Scientist: The target is an HPr domain-containing protein from bacteria, and the binder is a nanobody of 117 residues. Both chains are numbered straight through from 1, so the nanobody numbers follow no antibody scheme.
Target sequence: MNYGERLVTVENRLGLHARPAAELVKLAAKFESEITISKDEMAVNGKSILGVMTLAAECGSVLLLKAEGADAERAVEELAKLLAHNYQEE
Starting design: EVQLVESGGGLVQPGGSLRLSCVGSGRIKSFLGMGWYRQAPGQEPEFLARIFSDGRIFYADSVKGRFTISRDLAKSTVYLQMDYLKPEDTAVYYCNALLSGGGGWAWGQGTQVTVSS

Predicted structure:
């Protein structure tokens, strides 16, 4: 399959700010697939730190993860796990 | 604004079939594709299938071979044919549209599917 799609809720209490955004982008960059993250009517490149931070996703925000490419299903699965992770310990 | 209305849900016995419909209205010319999710009580929404405006179709592995997505472009309608239904398919089924021009989505209100003896 060359497409993956997953809804995920942001679990980080501070939302998708600089640190979790940087970790998300680093993970996304490991995948060959193109990655798009959408909130409401906004979609950004999941491999772009400026794009991801532009979402301004707060805790509780529901995001749509889309990936297209050879590793698309694995990409959305791993990115969803990261976004559901609570960064309170750091 | 895109509005989506699902129909076709109901009670069906195990092994049975249902066909869900989702009619889109409003400013649909901006959509990239339509698809289906489901959510059972206490679970996260699960992606099932999507058909893009260019005709590409994708299925989640959990329903591949049992569910078929199709569309009627003239009616702005997408269908989900569900065969060999099992009790674990019991959920509220939601239609979803992906919008062009910056991304985004719209959801229908959901239709209940119950698979039980």
């Amino acid at each position: 399959m060359n497409y993956g799609e997953r809804l995920v809720t942001v679990e980080n209490r501070l939302g998708l700010h600089a640190r979790p955004a940087a970790e998300l982008v680093k993970l996304a960059a490991k995948f060959e697939s193109e990655i798009t993250i959408s909130k409401d009517e906004m979609a950004v490149n999941g491999k772009s730190i400026l794009g991801v931070m532009t979402l301004a996703a707060e805790c509780g925000s529901v995001l749509l993860l889309k990936a297209e490419g050879a590793d698309a299903e694995r990409a959305v699965e791993e990115l969803a796990k990261l976004l559901a992770h609570n960064y309170q310990e750091e | 604004e895109v509005q989506l209305v699902e129909s076709g849900g109901g009670l069906v016995q195990p092994g049975g079939s249902l066909r869900l419909s989702c009619v889109g209205s409003g400013r649909i010319k901006s959509f990239l594709g339509m698809g289906w999710y489901r959510q059972a009580p206490g679970q996260e929404p699960e992606f099932l299938a999507r058909i893009f405006s260019d005709g590409r179709i994708f299925y989640a592995d959990s329903v591949k071979g049992r569910f078929t997505i199709s569309r009627d472009l003239a009616k702005s309608t997408v269908y989900l044919q569900m065969d060999y239904l099992k009790p674990e398919d019991t959920a509220v089924y939601y239609c979803n549209a992906l919008l062009s021009g910056g991304g985004g989505w719209a959801w229908g209100q959901g239709t209940q599917v119950t698979v039980s003896s």

Colleague: No one has measured how tightly any of these designs bind. The structures and the binding labels are both computed.

Scientist: Where does the starting design sit in its model?

Colleague: Mostly on the target's strands, around Y3, E5, L7, L64, K66 and E68, with the loop residues D40 and E41 at one edge and the helix residue E73 nearby. From the nanobody's second binding loop, CDR2, R50 forms a salt bridge with the target's E5, R56 forms one with the target's E68, and F52 and F58 rest on the target's Y3. From its third loop, CDR3, W105 covers the target's L7, V62 and L64. The nanobody's framework helps too: Y37 hydrogen-bonds to the target's E5, and P45 and W107 lean on the target's L7.

Scientist: The first step is S100P + W105M, both in CDR3. What happens?

Colleague: Predicted affinity stays about level, so the best design so far is still the starting one. W105 covers the target's L7, V62 and L64, while M105 keeps only L64. Residue 100 has no steady contact as serine or as proline. Methionine is still greasy, which may be why the smaller contact costs so little.

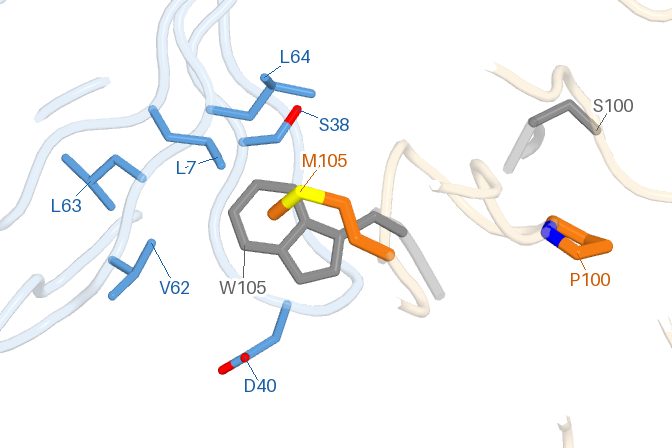
The nanobody's S100P + W105M, with the old side chains in gray, the new ones in orange and target residues L7, S38, D40, V62, L63 and L64 in blue. The close-ups each come from a single predicted structure, whose polar contacts are dashed; the text goes by what most predictions agree on, which may be fewer bonds.

Scientist: Next is F52V + Y59I, two mutations in CDR2.

Colleague: That pair is inferior by the score, and the best design so far stays. F52 rests on the target's Y3, whereas Y59 has no steady contact to lose. The variant's placement is too uncertain to read new contacts from. Valine is smaller than phenylalanine and not aromatic, so it probably covers Y3 less well, though Y59I may share the blame.

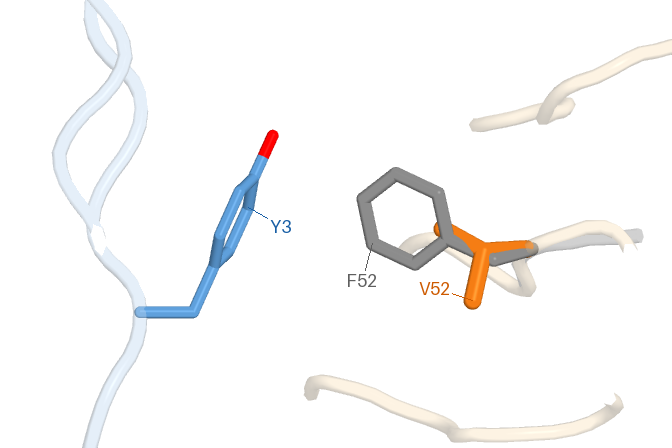
The nanobody's F52V beside the target's Y3, with the variant laid onto the earlier design's pose.

Scientist: What about R50I + G102P, one mutation in CDR2 and one in CDR3?

Colleague: It is predicted to impair binding, so nothing is carried forward. R50 holds the target's E5 through a salt bridge, and G102 only grazes the target's E41 and A43. Isoleucine has no charge to offer E5, which likely hurts. The model gives no reliable pose for the pair, and the proline's share can't be separated.

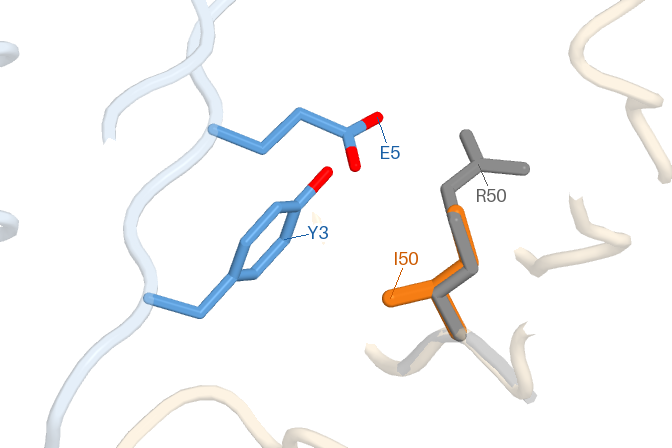
The nanobody's R50I near target residues Y3 and E5, with the variant laid onto the earlier design's pose.

Scientist: And F58K + G103N, again split between CDR2 and CDR3?

Colleague: Predicted to be harmful; the best design so far is unchanged. F58 lies against the target's Y3, and G103 makes only a glancing contact with the target's E41 and A43. Lysine swaps an aromatic face for a flexible charged chain, a plausible loss beside a tyrosine. The variant's own contacts can't be trusted, and the two mutations aren't separated.

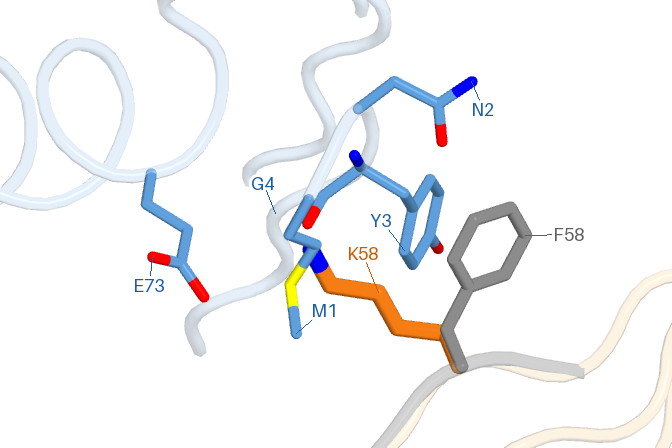
The nanobody's F58K with target residues M1, N2, Y3, G4 and E73, the variant laid onto the earlier design's pose.

Scientist: The next step returns to residue 50, with R50H + G104K.

Colleague: Predicted affinity falls, and the best design so far stays. The arginine's salt bridge with the target's E5 is again what is at stake. Histidine is shorter and often uncharged, so it is probably a weaker partner for E5. G104 lightly touches the target's S38, D40 and E41, and lysine's effect there is unknown because the pose is unreliable.

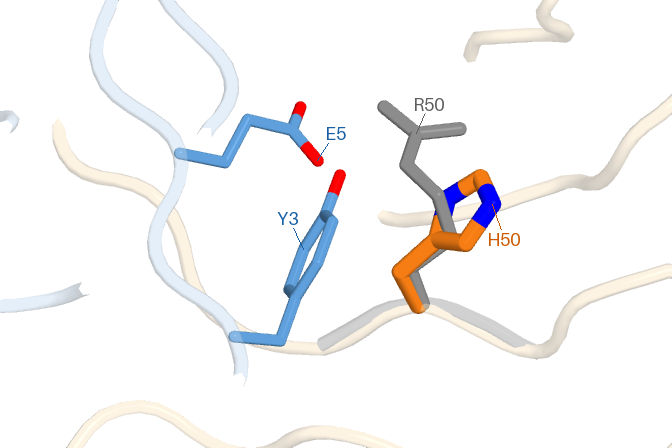
The nanobody's R50H near target residues Y3 and E5, with the variant laid onto the earlier design's pose.

Scientist: How does F52M + L98I do, with mutations in CDR2 and CDR3?

Colleague: It looks harmless, neither gaining nor losing by the score, and it is not carried forward. F52's packing on the target's Y3 gives way to no steady contact for M52. L98 brushes the target's Y3, L64 and K66, and I98 brushes only L64. Both replacements remain hydrophobic, which may explain the tolerance.

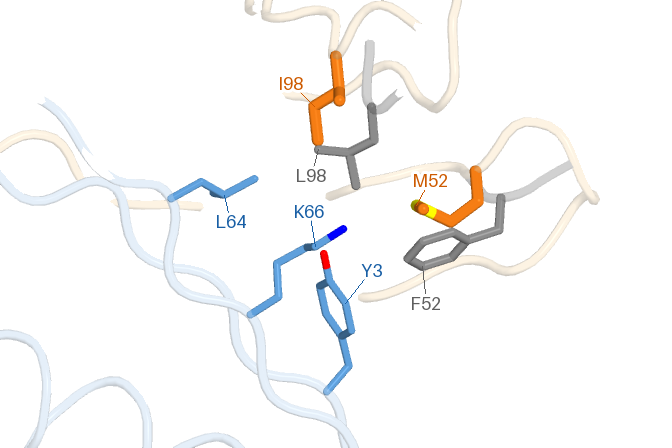
The nanobody's F52M + L98I, drawn with target residues Y3, L64 and K66.

Scientist: Then L98I comes back with a different partner, as F58L + L98I.

Colleague: This one is inferior by the score, so the best design so far holds. F58 loses its aromatic ring, and with it, probably, a good match for the target's Y3. L98I was harmless beside F52M, which points towards F58L without proving it. No dependable pose comes out for this variant.

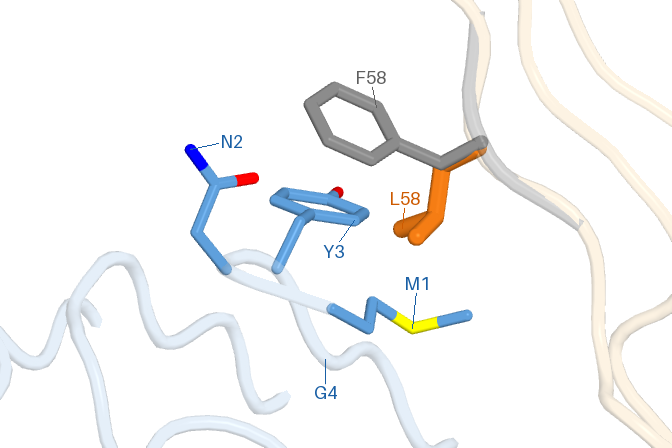
The nanobody's F58L with target residues M1, N2, Y3 and G4, the variant laid onto the earlier design's pose.

Scientist: R50K + G103I keeps a positive charge at residue 50. Does that matter?

Colleague: Not enough to rescue the pair: it is predicted to impair binding, and the best design so far remains. R50 has its salt bridge with the target's E5, but the model can't place K50 with confidence. Charge alone may not replace arginine here. Equally, isoleucine adds bulk at G103, which only skims the target's E41 and A43, so the cause stays open.

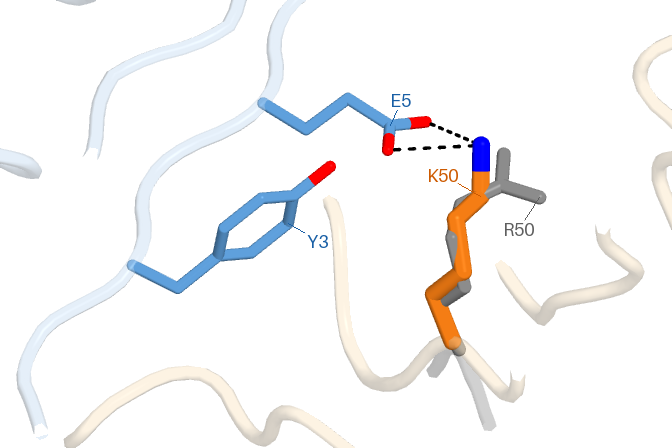
The nanobody's R50K, shown with target residues Y3 and E5.

Scientist: What if both hydrophobic positions turn polar, as in F52N + L98D?

Colleague: The prediction is harmful, and the pair is dropped. F52 packs on the target's Y3, and L98 lightly touches the target's Y3, L64 and K66. Polar asparagine and charged aspartate probably suit the greasy parts of that surface poorly. The interface is not modelled clearly enough to say which mutation costs more.

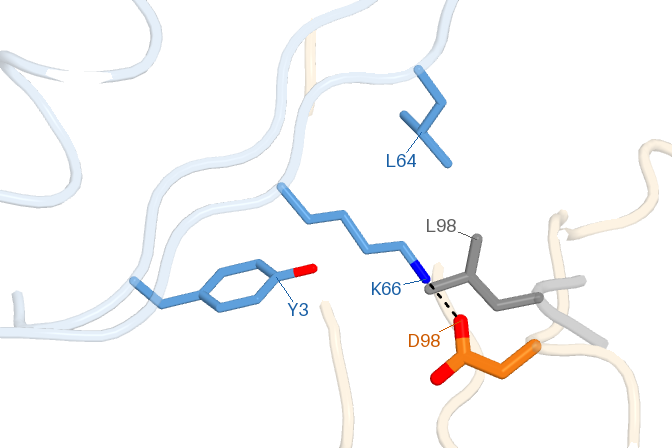
The nanobody's L98D, drawn with target residues Y3, L64 and K66.

Scientist: Now F52M + W105M, two mutations already seen with other partners.

Colleague: Together they are predicted to improve binding by a large margin, and this becomes the best design so far. M52 has no steady contact, so the visible gains lie elsewhere. M105 packs on the target's S38 and L64 and forms a backbone-to-backbone hydrogen bond with D40, while the nanobody's Y37 now also reaches L64. Slim, flexible methionine may let CDR3 settle closer, but neither mutation was tested alone.

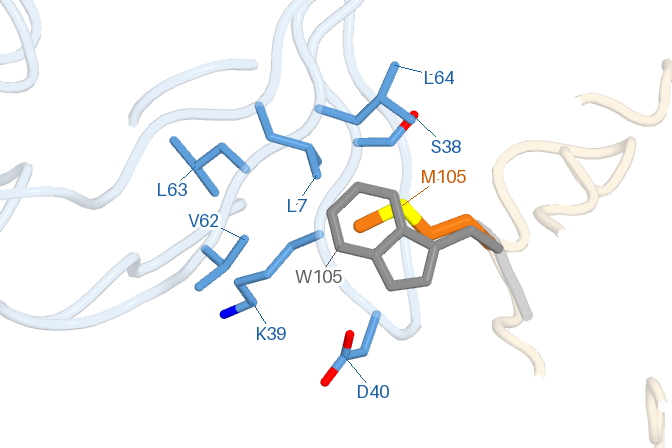
The nanobody's W105M with target residues L7, S38, K39, D40, V62, L63 and L64.

Scientist: On that design, the next step is L32E + L99R, adding a charge in CDR1 and another in CDR3.

Colleague: The pair is superior by the score and becomes the best design so far. Neither leucine has a steady contact. E32 forms a salt bridge with the target's K66, and R99 lightly touches the target's D40. Opposite charges are the likely reason, with E32 showing the clearer contact, though the two were not tested apart.

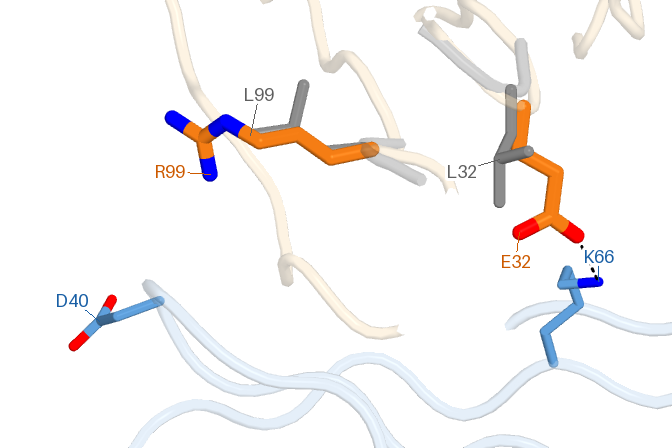
The nanobody's L32E + L99R, with target residues D40 and K66.

Scientist: Does M34V + F58Y add anything, in CDR1 and CDR2?

Colleague: Nothing clear: predicted affinity is about the same, and the best design so far stays. Y58 keeps the aromatic contact with the target's Y3 and adds M1. The nanobody's R99 gains a salt bridge with the target's E41, but its E44 loses one with R6, and R50 and M105 each lose some packing. Those trades may simply cancel out. Residue 34 has no steady contact either way.

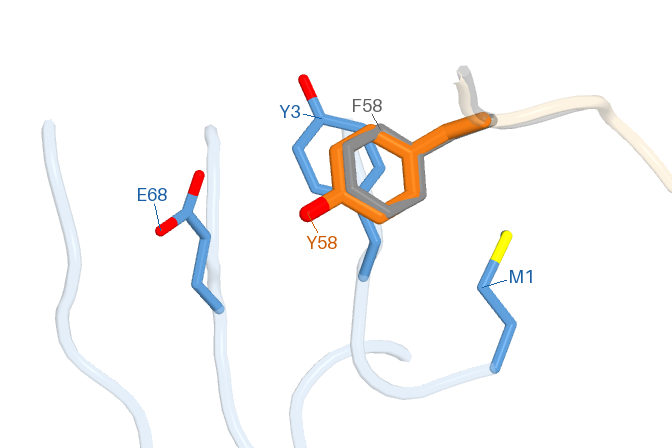
The nanobody's F58Y, drawn with target residues M1, Y3 and E68.

Scientist: And F58Y with S100P instead?

Colleague: Predicted affinity falls sharply, and the pair is rejected. Y58 still packs on the target's Y3, and residue 100 has no steady contact before or after. The nanobody loses E44's salt bridge with the target's R6 and M105's packing on K39, but the similar losses in the previous step came at no clear cost. The contacts therefore don't explain the size of the drop. Proline's stiffness in CDR3 is one possible cause.

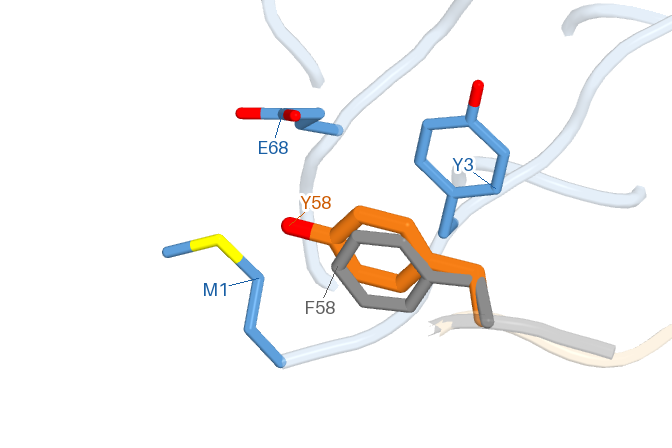
The nanobody's F58Y in the design that also carries S100P, with target residues M1, Y3 and E68.

Scientist: Try F58Y once more, now as S30D + F58Y.

Colleague: It is predicted to be harmless, with no real change, so the best design so far stays. Y58 packs on the target's M1 and Y3, and D30 in CDR1 touches nothing steadily, just like S30. Tyrosine probably works because it keeps the aromatic ring.

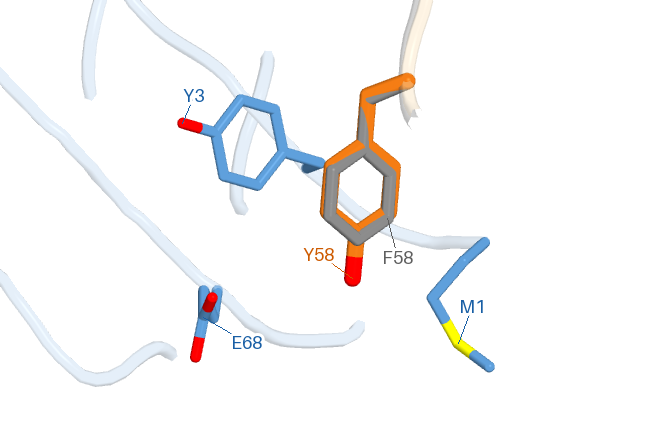
The nanobody's F58Y in the design that also carries S30D, with target residues M1, Y3 and E68.

Scientist: What do two acidic mutations do, Y59D + G104E?

Colleague: They are strongly harmful by prediction, and the best design so far is kept. The whole binder shifts. E104 gains a backbone-to-backbone hydrogen bond with the target's D40, but its negative charge sits close to the target's E41, a likely source of repulsion. The nanobody's Y37 loses L64, P45 loses L7 and R50 loses its packing on Y3. D59 only grazes the target's E73, and its share is unclear.

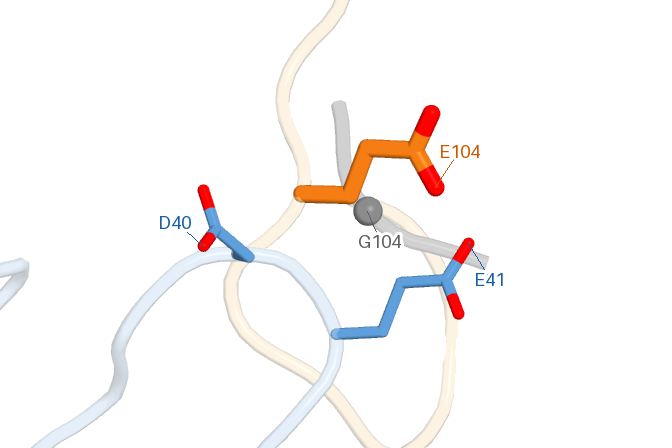
The nanobody's G104E near target residues D40 and E41, with the old binder laid onto the new pose.

Scientist: R56I + G102D removes a charge in CDR2 and adds one in CDR3. The result?

Colleague: Far inferior by the score; the best design so far survives. R56 has a salt bridge with the target's E68, which uncharged isoleucine cannot make. G102 has a backbone-to-backbone hydrogen bond with the target's A43, and its fate is unknown because the new pose is unreliable. Losing the arginine's charge is a reasonable suspect, but not an isolated one.

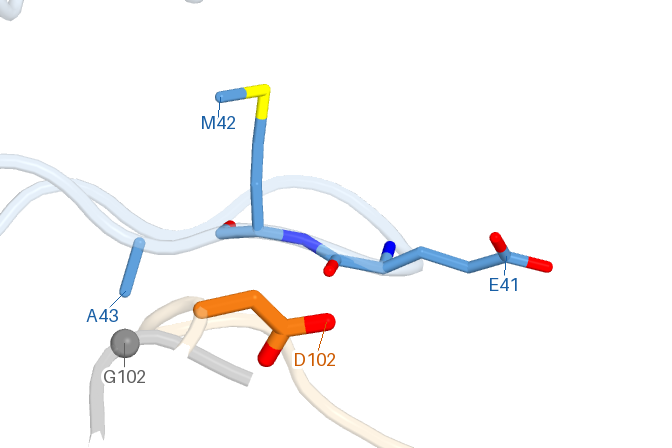
The nanobody's G102D with target residues E41, M42 and A43, the variant laid onto the earlier design's pose.

Scientist: And F58L + M105Y?

Colleague: Predicted to impair binding badly, so neither mutation is kept. F58 packs on the target's Y3, while M105 packs on S38, K39 and L64 and bonds to D40 through the backbone. Leucine again gives up the aromatic ring, and tyrosine may be too bulky for M105's place. With no trustworthy pose, the damage can't be divided.

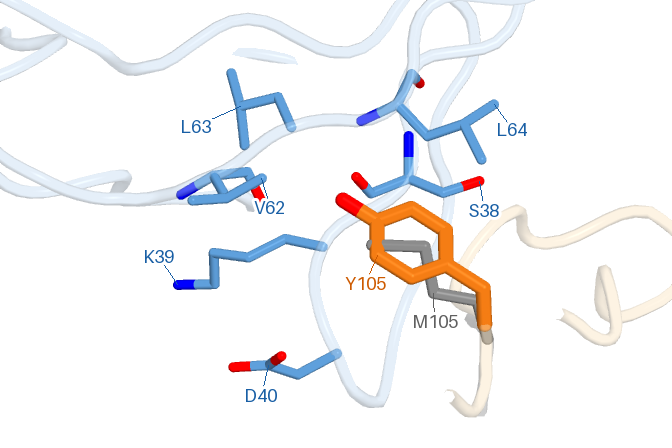
The nanobody's M105Y with target residues S38, K39, D40, V62, L63 and L64, the variant laid onto the earlier design's pose.

Scientist: Residue 105 changes again in K29S + M105H, with the other mutation in CDR1.

Colleague: Predicted affinity rises, and this is the new best design so far. H105 keeps M105's packing and backbone hydrogen bond and adds a hydrogen bond to the target's S38, a sensible match of polar groups. The nanobody's R99 also gains a salt bridge with the target's E41, while Y37 loses L64 and E44 loses R6. Residue 29 has no steady contact, but its contribution isn't ruled out.

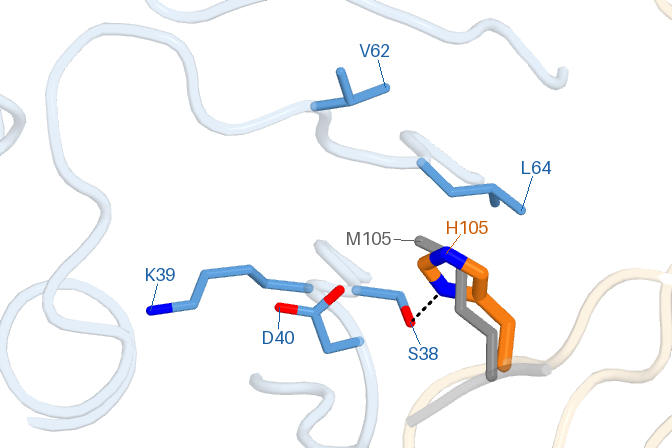
The nanobody's M105H, drawn with target residues S38, K39, D40, V62 and L64.

Scientist: Next, R99H + G104K, both in CDR3.

Colleague: The pair is predicted to be very harmful, and the best design so far stands. K104 gains a salt bridge with the target's E41 and a backbone-to-backbone hydrogen bond with D40, but H99 loses R99's salt bridge with E41. The binder also shifts, and G102 loses its backbone bond to the target's A43. One new charge pair probably doesn't repay the disturbed fit.

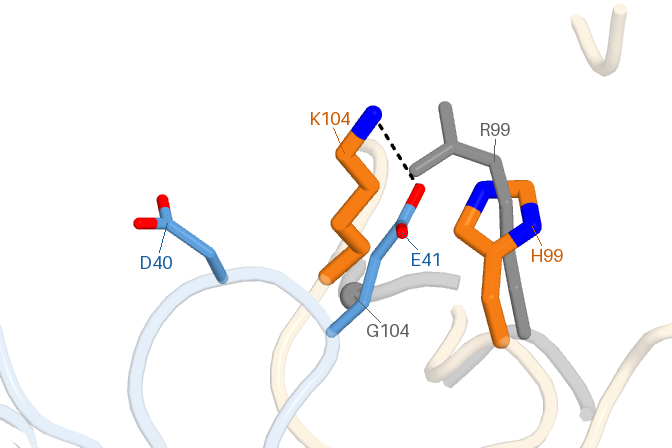
The nanobody's R99H + G104K near target residues D40 and E41, with the old binder laid onto the new pose.

Scientist: That was the last step. Which design finishes on top?

Colleague: The one from K29S + M105H. It differs from the start by K29S, L32E, F52M, L99R and W105H, and it is predicted to be far superior to it.
Final design: EVQLVESGGGLVQPGGSLRLSCVGSGRISSFEGMGWYRQAPGQEPEFLARIMSDGRIFYADSVKGRFTISRDLAKSTVYLQMDYLKPEDTAVYYCNALRSGGGGHAWGQGTQVTVSS

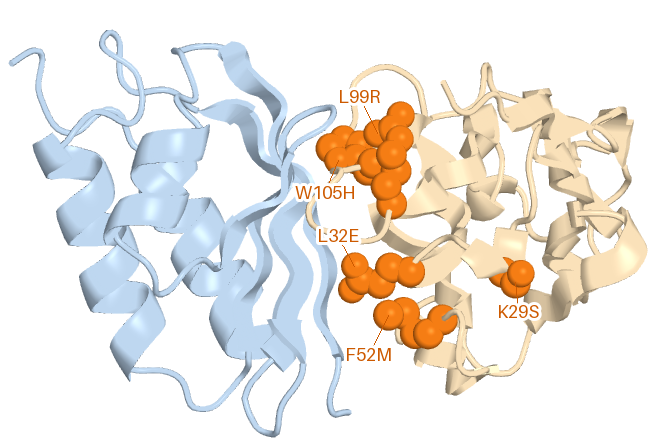
The whole final complex, with the target in pale blue, the binder in pale orange and the side chains that differ from the start as orange spheres.

Scientist: So what does this target want from a binder?

Colleague: The predictions favor matched charges around a greasy and aromatic centre. Arginine at 50 faces the target's E5, and isoleucine, histidine and lysine there all sit in losing pairs. Arginine at 56 answers the target's E68. Glutamate at 32 and arginine at 99 answer K66 and E41, though they arrived together.

Residue 58 should stay aromatic to cover the target's Y3. Tyrosine is tolerated in two pairs, while leucine and lysine appear only in losing ones. Residue 52 is looser: methionine serves well in the right company, but valine and asparagine fall in losing pairs. At 105, a side chain that packs on the target's L64 and can also bond to S38 looks best, and histidine does both. Leucine at 98 is the safe choice, since isoleucine gives mixed results and aspartate loses.

Scientist: And what should a designer avoid?

Colleague: Leave the glycines at 102, 103 and 104 alone. Every replacement tried there is in a losing pair, although a partner mutation always shares the blame. Treat proline at 100 with caution, since it is harmless once and part of a large loss later. Keep new negative charge away from the target's E41. Finally, don't just count contacts: K104 gains several, and its design still falls far behind.